Engineer: The site on this bacterial plasmid stabilization system protein is largely helical and mixes greasy side chains with polar ones. How can a nanobody cover the first kind without leaving the second cut off from water and short of hydrogen bonds?

The target: MELKWTNKALSDLVRLHDFLVLANGPAAARAVQSLTAAPARLVEYPRIGERLEEFEPREVRRILVGSYEIRYEIQNTTISVLRLWHTREDR

The starting nanobody: EVQLVESGGGLVQAGGSLRLFCAASGFTFSSYTMAWLRQAPGKRREWVAYIFNSGNIIYADSVRDRFTISRDNAKNTVSLQMNSLKPEDTAIYFCAASKGSGLQGIIGLLYPQHWGQGTQVTVSS

In silico complex, binder last:
């Protein structure tokens, strides 16, 4: 399985960091580290996340990483990180 | 030895346009992710746009569809075309660079080790 990040997911990462750094620089750094490291587990266990039926027939799933949600898609041999959210954000 | 020099700033009326330039030297430009950031008086520096070594681009929501980032690897330059300028765009604009592509380039630009002295953009109403 190959792991890729969409432009939207990269923008989300920057947005989440910029929001957190206003309040707590070390927390922002830890969040970035956790969010960038967590998707590696999906290469081994692609279907560990909860499937989001609203995207069918696309196989879109989500995992929780601390206070954050990672939304991803499985297509053939590719896992694409689609979105990152803080769990208290409006989607 | 790494140098980034911004230029092209100035005073412009709201609704107007400016084009910023960043001249880069002292590194292998084509292997770096480049960015424009800005800092308004009394505010934190915020990102404006990233352009990856692949040519792929992301924009901040506040400038999407108004600003265009581009790079010229032959001339070692990055530019920012700013259209439909608003008073809220008034800031010092900085060019920044980080080695790497995609995710690694983004991570490096969250904590940039290389950026220029900036160029002032002032948008009057």

Analyst: All structures and binding outcomes here are computed predictions, and none has been measured. Numbering is sequential along each chain, with no antibody scheme. Substitutions are always in the binder, and each mutant builds on the best design so far.

Engineer: Take isoleucine 58 to arginine with tyrosine 111 to valine. In CDR2, Ile58 lies against target Asn7 and Leu10; in CDR3, Tyr111 touches and hydrogen-bonds to target His17.

Analyst: This mutant scores far below the start. It has no reliably predicted placement, so contacts cannot show which substitution is responsible.

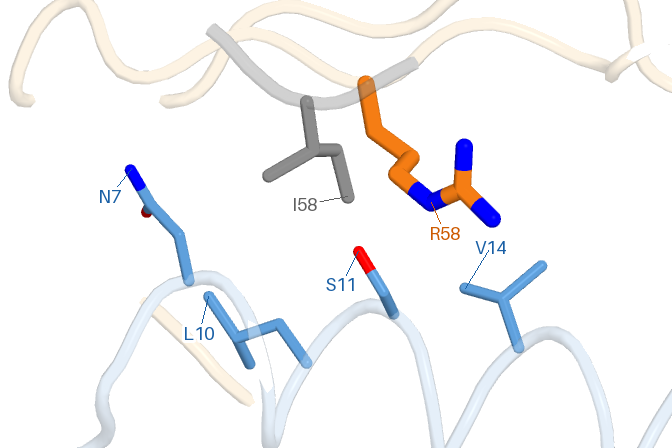
Isoleucine 58 to arginine, old side chain gray and new orange, with target Asn7, Leu10, Ser11 and Val14 in blue. Only one of the repeated predictions is pictured each time, with dashes for its possible hydrogen bonds; the text follows the consensus of the predictions, so the two can differ.

Engineer: What about isoleucine 107 to lysine, in CDR3? The isoleucine rests on target Thr36.

Analyst: It scores about the same and is not kept. Lysine also reaches Thr36, perhaps using its hydrocarbon stem in place of isoleucine.

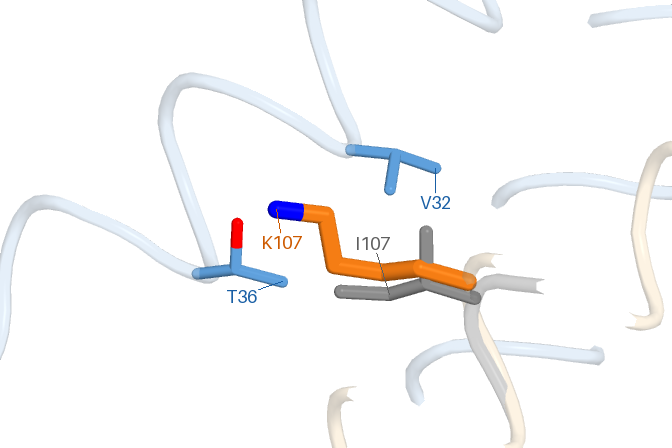
Isoleucine 107 to lysine, with target Val32 and Thr36.

Engineer: And tyrosine 50 to leucine in CDR2, with isoleucine 106 to valine in CDR3? Both original residues touch target Val14.

Analyst: The pair is about level with the start, which stays. Leu50 has no stable contact, Val106 meets target Leu10, and binder Asn56 loses its hydrogen bond to target Asn7. Gains and losses may cancel.

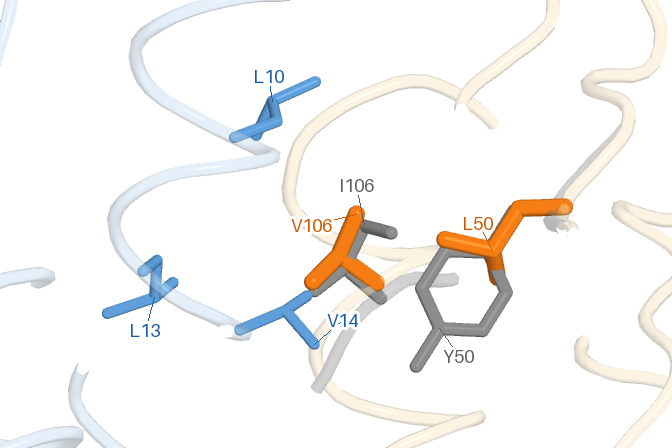
Isoleucine 106 to valine and tyrosine 50 to leucine, with target Leu10, Leu13 and Val14.

Engineer: Consider isoleucine 106 to methionine with leucine 110 to tyrosine. Both CDR3 residues contact target Val14, and Leu110 also reaches His17 and Val32.

Analyst: That is a much poorer predicted binder, with no dependable model of the complex. Crowding by the longer side chains is one guess.

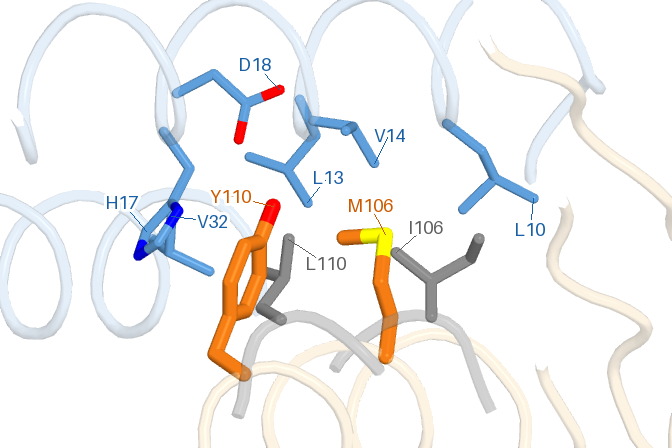
Leucine 110 to tyrosine and isoleucine 106 to methionine, with target Leu10, Val14, His17 and Val32.

Engineer: What does tyrosine 111 to isoleucine do alone, given the tyrosine's bond to target His17?

Analyst: It underperforms the start in silico, and its placement is uncertain. Isoleucine's side chain cannot make that bond, but its branched shape could equally be the trouble.

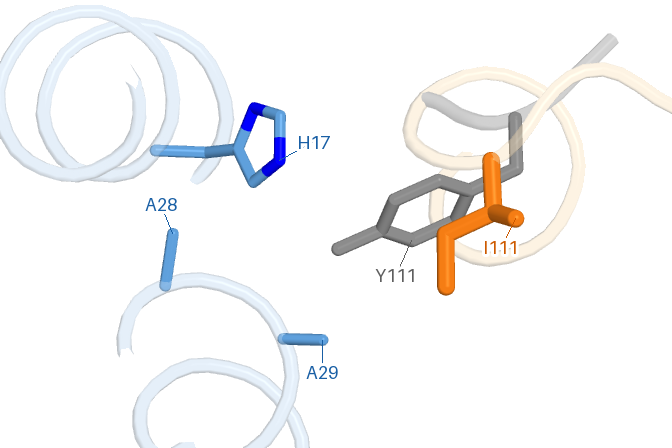
Tyrosine 111 to isoleucine, with target His17, Ala28 and Ala29.

Engineer: In CDR2, Asn56 hydrogen-bonds to target Asn7, and Ile58 covers Asn7 and Leu10. How about asparagine 56 to glutamine with isoleucine 58 to serine?

Analyst: The mutant is inferior by the score. No trustworthy structure emerges, and lengthening the amide cannot be separated from removing nonpolar surface.

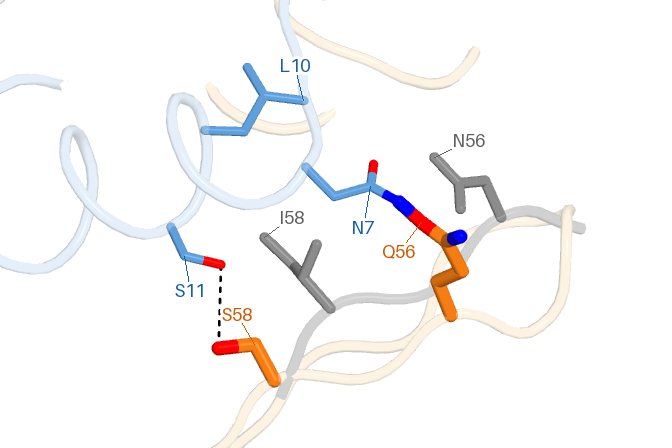
Isoleucine 58 to serine and asparagine 56 to glutamine, with target Asn7, Leu10 and Ser11.

Engineer: Take leucine 103 to histidine with leucine 110 to threonine, both in CDR3. Leu103 touches target Trp5, Leu10 and Thr36, and Leu110 touches target Val14, His17 and Val32.

Analyst: The score hardly moves, so the start stays. His103 keeps Trp5 and Thr36. Thr110 hydrogen-bonds to His17 while binder Tyr111 lets go of it, so one bond may simply replace another.

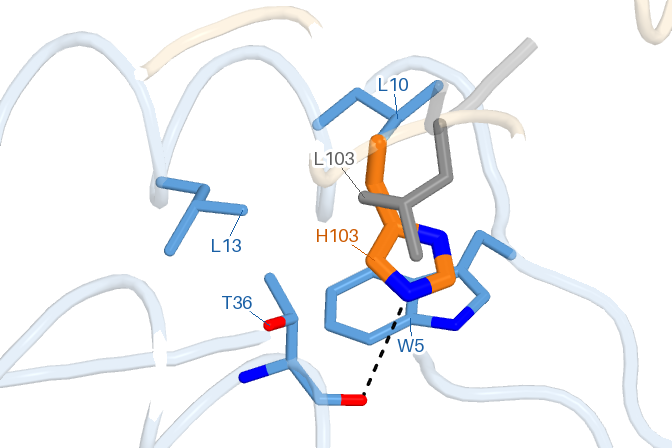
Leucine 103 to histidine, with target Trp5, Leu10, Leu13 and Thr36.

Engineer: From those same leucines and contacts, what about leucine 103 to threonine with leucine 110 to tyrosine?

Analyst: It roughly ties with the start and is not kept. Thr103 adds target Leu13. Tyr110 hydrogen-bonds to target Asp18 and the Val14 backbone, while binder Tyr111 loses His17. Tyrosine can apparently fit at 110, depending on its neighbours.

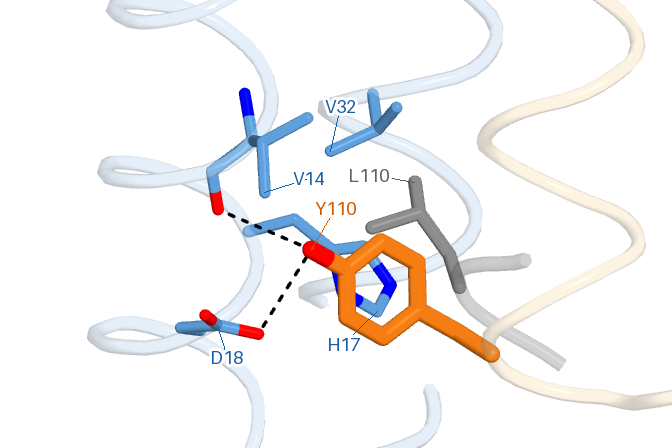
Leucine 110 to tyrosine, with target Val14, His17, Asp18 and Val32.

Engineer: And isoleucine 58 to serine by itself, where the isoleucine covers target Asn7 and Leu10?

Analyst: It scores far below the start and cannot be placed reliably. A small polar side chain probably cannot replace isoleucine's nonpolar cover of this helix.

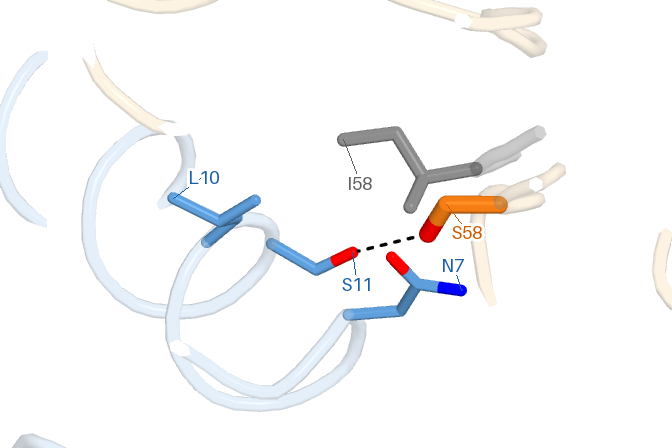
Isoleucine 58 to serine, with target Asn7, Leu10 and Ser11.

Engineer: How does isoleucine 107 to histidine fare, at the contact with target Thr36?

Analyst: It is a comparable predicted binder and is not kept. His107 moves to target Val32, and binder Asn56 gains a bond to the target's Trp5 backbone, while some nonpolar contacts disappear elsewhere. Position 107 seems tolerant.

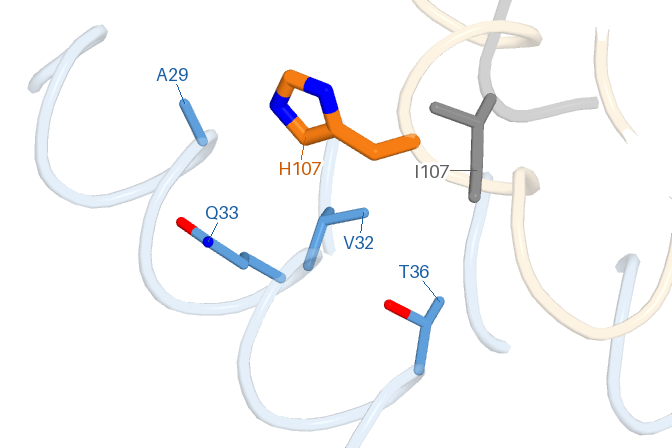
Isoleucine 107 to histidine, with target Ala29, Val32, Gln33 and Thr36.

Engineer: What about isoleucine 106 to valine alone? The isoleucine sits against target Val14.

Analyst: It outperforms the start in silico and becomes the best design so far. Valine, a carbon shorter, contacts target Leu10 instead and may let the loop settle more comfortably. That suggests leucine at 50 offset this benefit earlier.

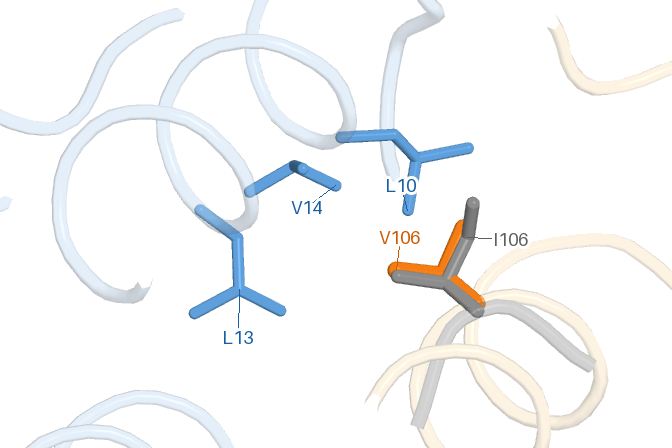
Isoleucine 106 to valine, with target Leu10, Leu13 and Val14.

Engineer: With Val106 carried forward, take isoleucine 58 to tyrosine and leucine 103 to histidine. Here Ile58 touches target Asn7, and Leu103 touches target Trp5, Leu10 and Thr36.

Analyst: This scores below the best design so far. Tyr58 spreads over target Trp5, Thr6, Asn7 and Leu10 and bonds to the Trp5 backbone, while His103 meets target Thr36 and Ala37. The binder shifts, possibly into a less favorable fit despite the new contacts.

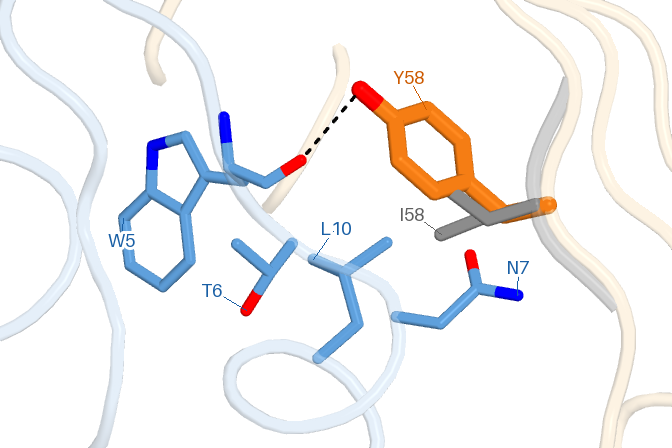
Isoleucine 58 to tyrosine, the old binder overlaid on the new pose, with target Trp5, Thr6, Asn7 and Leu10.

Engineer: And asparagine 56 to serine with leucine 110 to histidine? Asn56 now only grazes target Asn7, while Leu110 spans target Val14, His17 and Val32.

Analyst: The pair is far inferior by the score, with no credible binding geometry. Histidine may suit the two valines poorly, but its effect is not isolated.

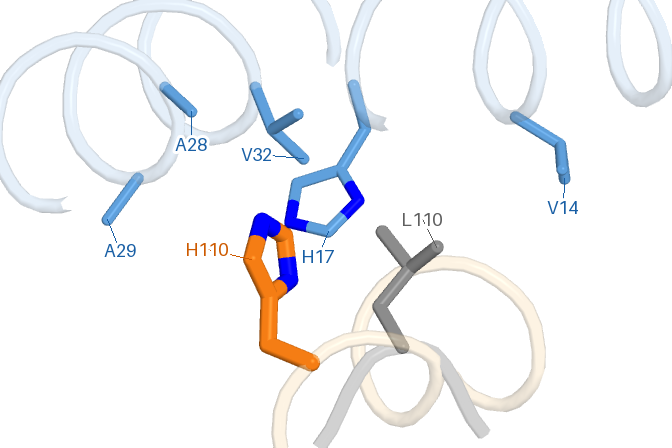
Leucine 110 to histidine, with target Val14, His17 and Val32.

Engineer: Consider phenylalanine 52 to aspartate, in CDR2, with leucine 103 to alanine. Both original residues contact target Leu10, and Leu103 also meets Trp5 and Thr36.

Analyst: It is a poorer predicted binder. Ala103 retains Trp5 and Thr36, but Asp52 makes no lasting contact. Replacing a ring with a charge beside Leu10 is a plausible cost, though either substitution could contribute.

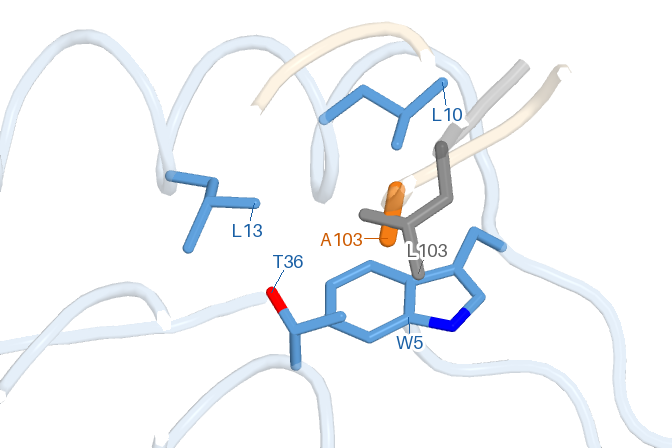
Leucine 103 to alanine, with target Trp5, Leu10, Leu13 and Thr36.

Engineer: What of serine 98 to alanine with tyrosine 111 to alanine? Ser98, in CDR3, has no consistent target contact, and Tyr111 bonds to target His17.

Analyst: This mutant scores above the best design so far, and both substitutions carry forward. Neither alanine holds a target contact, so contacts do not explain the gain. Tyr111's hydrogen bond appears dispensable in this setting.

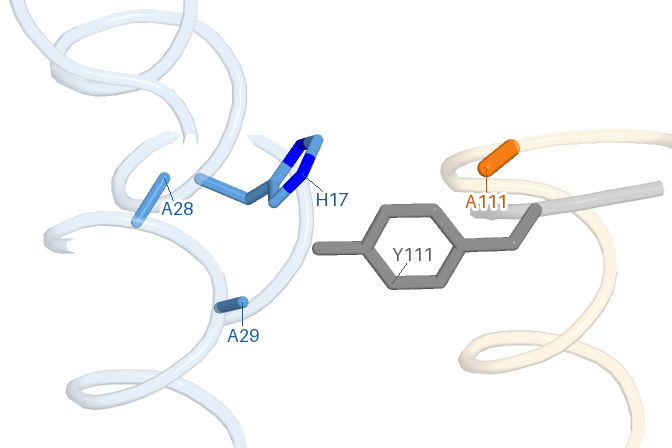
Tyrosine 111 to alanine, with target His17, Ala28 and Ala29.

Engineer: How about isoleucine 58 to alanine with leucine 110 to glycine? Ile58 covers target Asn7 and Leu10, and Leu110 covers target Val14, His17 and Val32.

Analyst: It underperforms heavily in silico, and its position on the target is unresolved. Stripping nonpolar surface from both patches is the likely reason, and glycine may also loosen the loop.

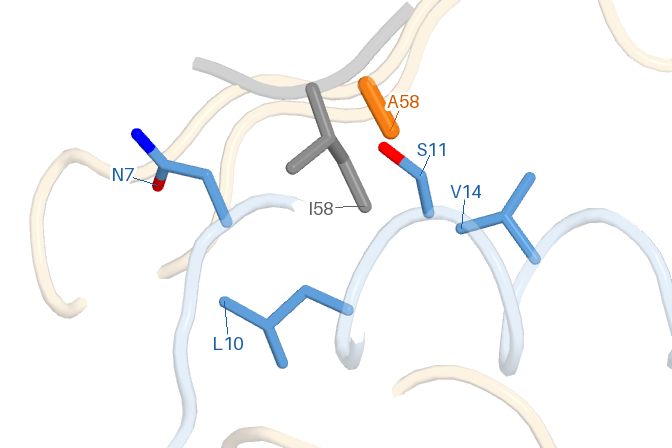
Isoleucine 58 to alanine, with target Asn7, Leu10, Ser11 and Val14.

Engineer: And valine 106 to isoleucine, restoring the starting residue? The valine touches target Leu10.

Analyst: It scores far below the best design so far. Isoleucine reaches both Leu10 and Val14, so lost contact is no explanation. Its extra carbon may disturb a close fit.

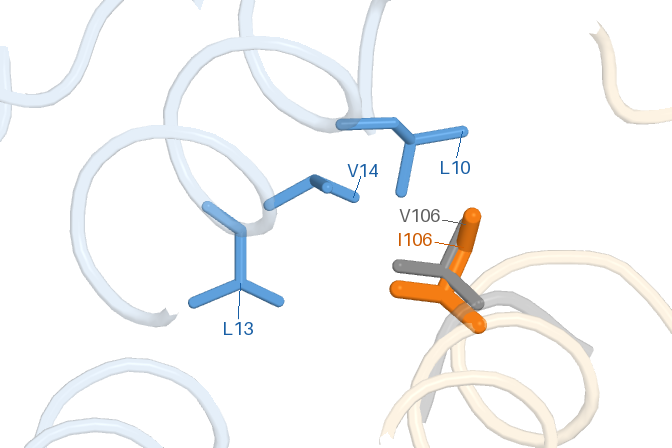
Valine 106 to isoleucine, with target Leu10, Leu13 and Val14.

Engineer: Take leucine 103 to alanine with isoleucine 107 to lysine. Both original residues touch target Thr36, and Leu103 also touches Trp5 and Leu10.

Analyst: The mutant is superior by the score and becomes the best design so far. Ala103 keeps Trp5 and Thr36, Lys107 lies along target Val32 and hydrogen-bonds to Gln33, and binder Val106 gains target Leu13. Alanine may make room for the loop to settle, but neither substitution earns sole credit; lysine alone was neutral in the starting design.

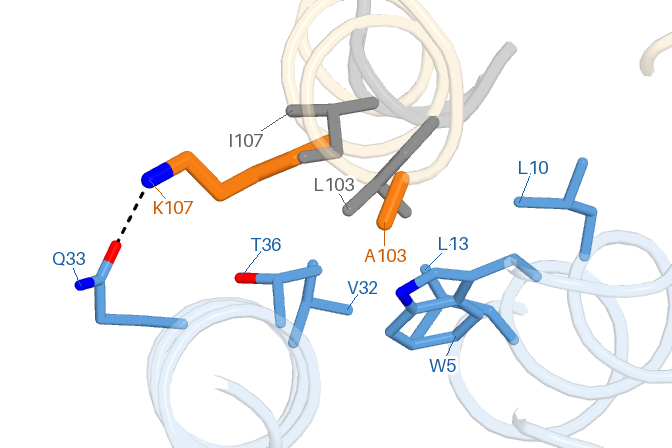
Leucine 103 to alanine and isoleucine 107 to lysine, with target Trp5, Leu13, Val32, Gln33 and Thr36.

Engineer: What about tyrosine 50 to isoleucine with glutamine 113 to alanine? Tyr50 rests on target Val14, and Gln113, in CDR3, has no regular target contact.

Analyst: That is a far poorer predicted binder. Ile50 only brushes Val14, Ala113 gains no contact, and binder Val106 loses target Leu10. The ring may support this packing, although an indirect effect from 113 remains possible.

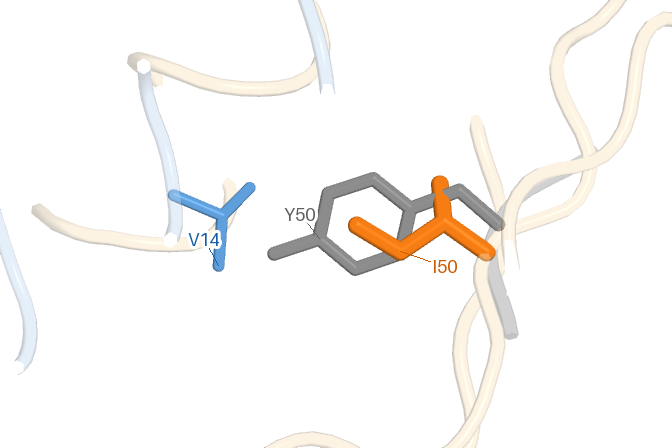
Tyrosine 50 to isoleucine, with target Val14.

Engineer: Which design is best overall?

Analyst: The one combining serine 98 to alanine, leucine 103 to alanine, isoleucine 106 to valine, isoleucine 107 to lysine and tyrosine 111 to alanine. It scores far above the start, and its interface is predicted with confidence.

Its sequence: EVQLVESGGGLVQAGGSLRLFCAASGFTFSSYTMAWLRQAPGKRREWVAYIFNSGNIIYADSVRDRFTISRDNAKNTVSLQMNSLKPEDTAIYFCAAAKGSGAQGVKGLLAPQHWGQGTQVTVSS

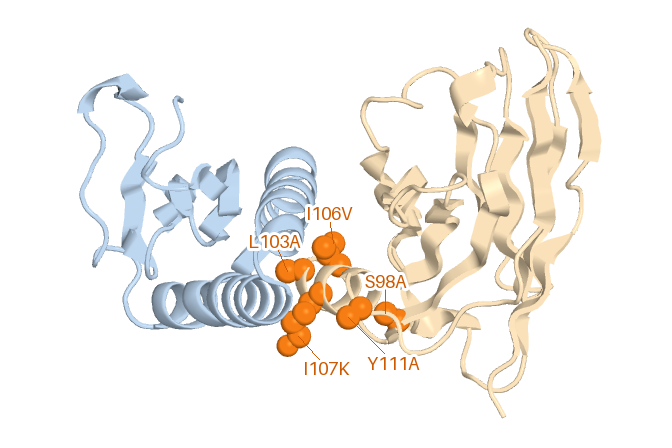
The final complex, target pale blue and binder pale orange, with side chains that differ from the start as orange spheres.

Engineer: So what does this target want from a binder?

Analyst: The predictions favor nonpolar cover for target Leu10 and Val14. Binder Phe52, Ile58 and Val106 surround the leucine, while Tyr50, Leu110 and framework Trp47 meet the valine. Polar groups find partners alongside: binder Asn56 and the Ile57 backbone bond to target Asn7, and binder Lys107 to target Gln33.

The clearest preferences are isoleucine at 58 and valine over isoleucine at 106. Alanines at 98 and 111 are favored together, as is alanine at 103 with lysine at 107. Position 110 also accepts threonine or tyrosine, each making hydrogen bonds and accompanied by a change at 103.

The predictions argue against serine at 58 and isoleucine at 111. With less certainty, since the substitutions come in pairs, they also discourage the other replacements at 58, losing the rings at 50 and 52, methionine at 106, and histidine or glycine at 110.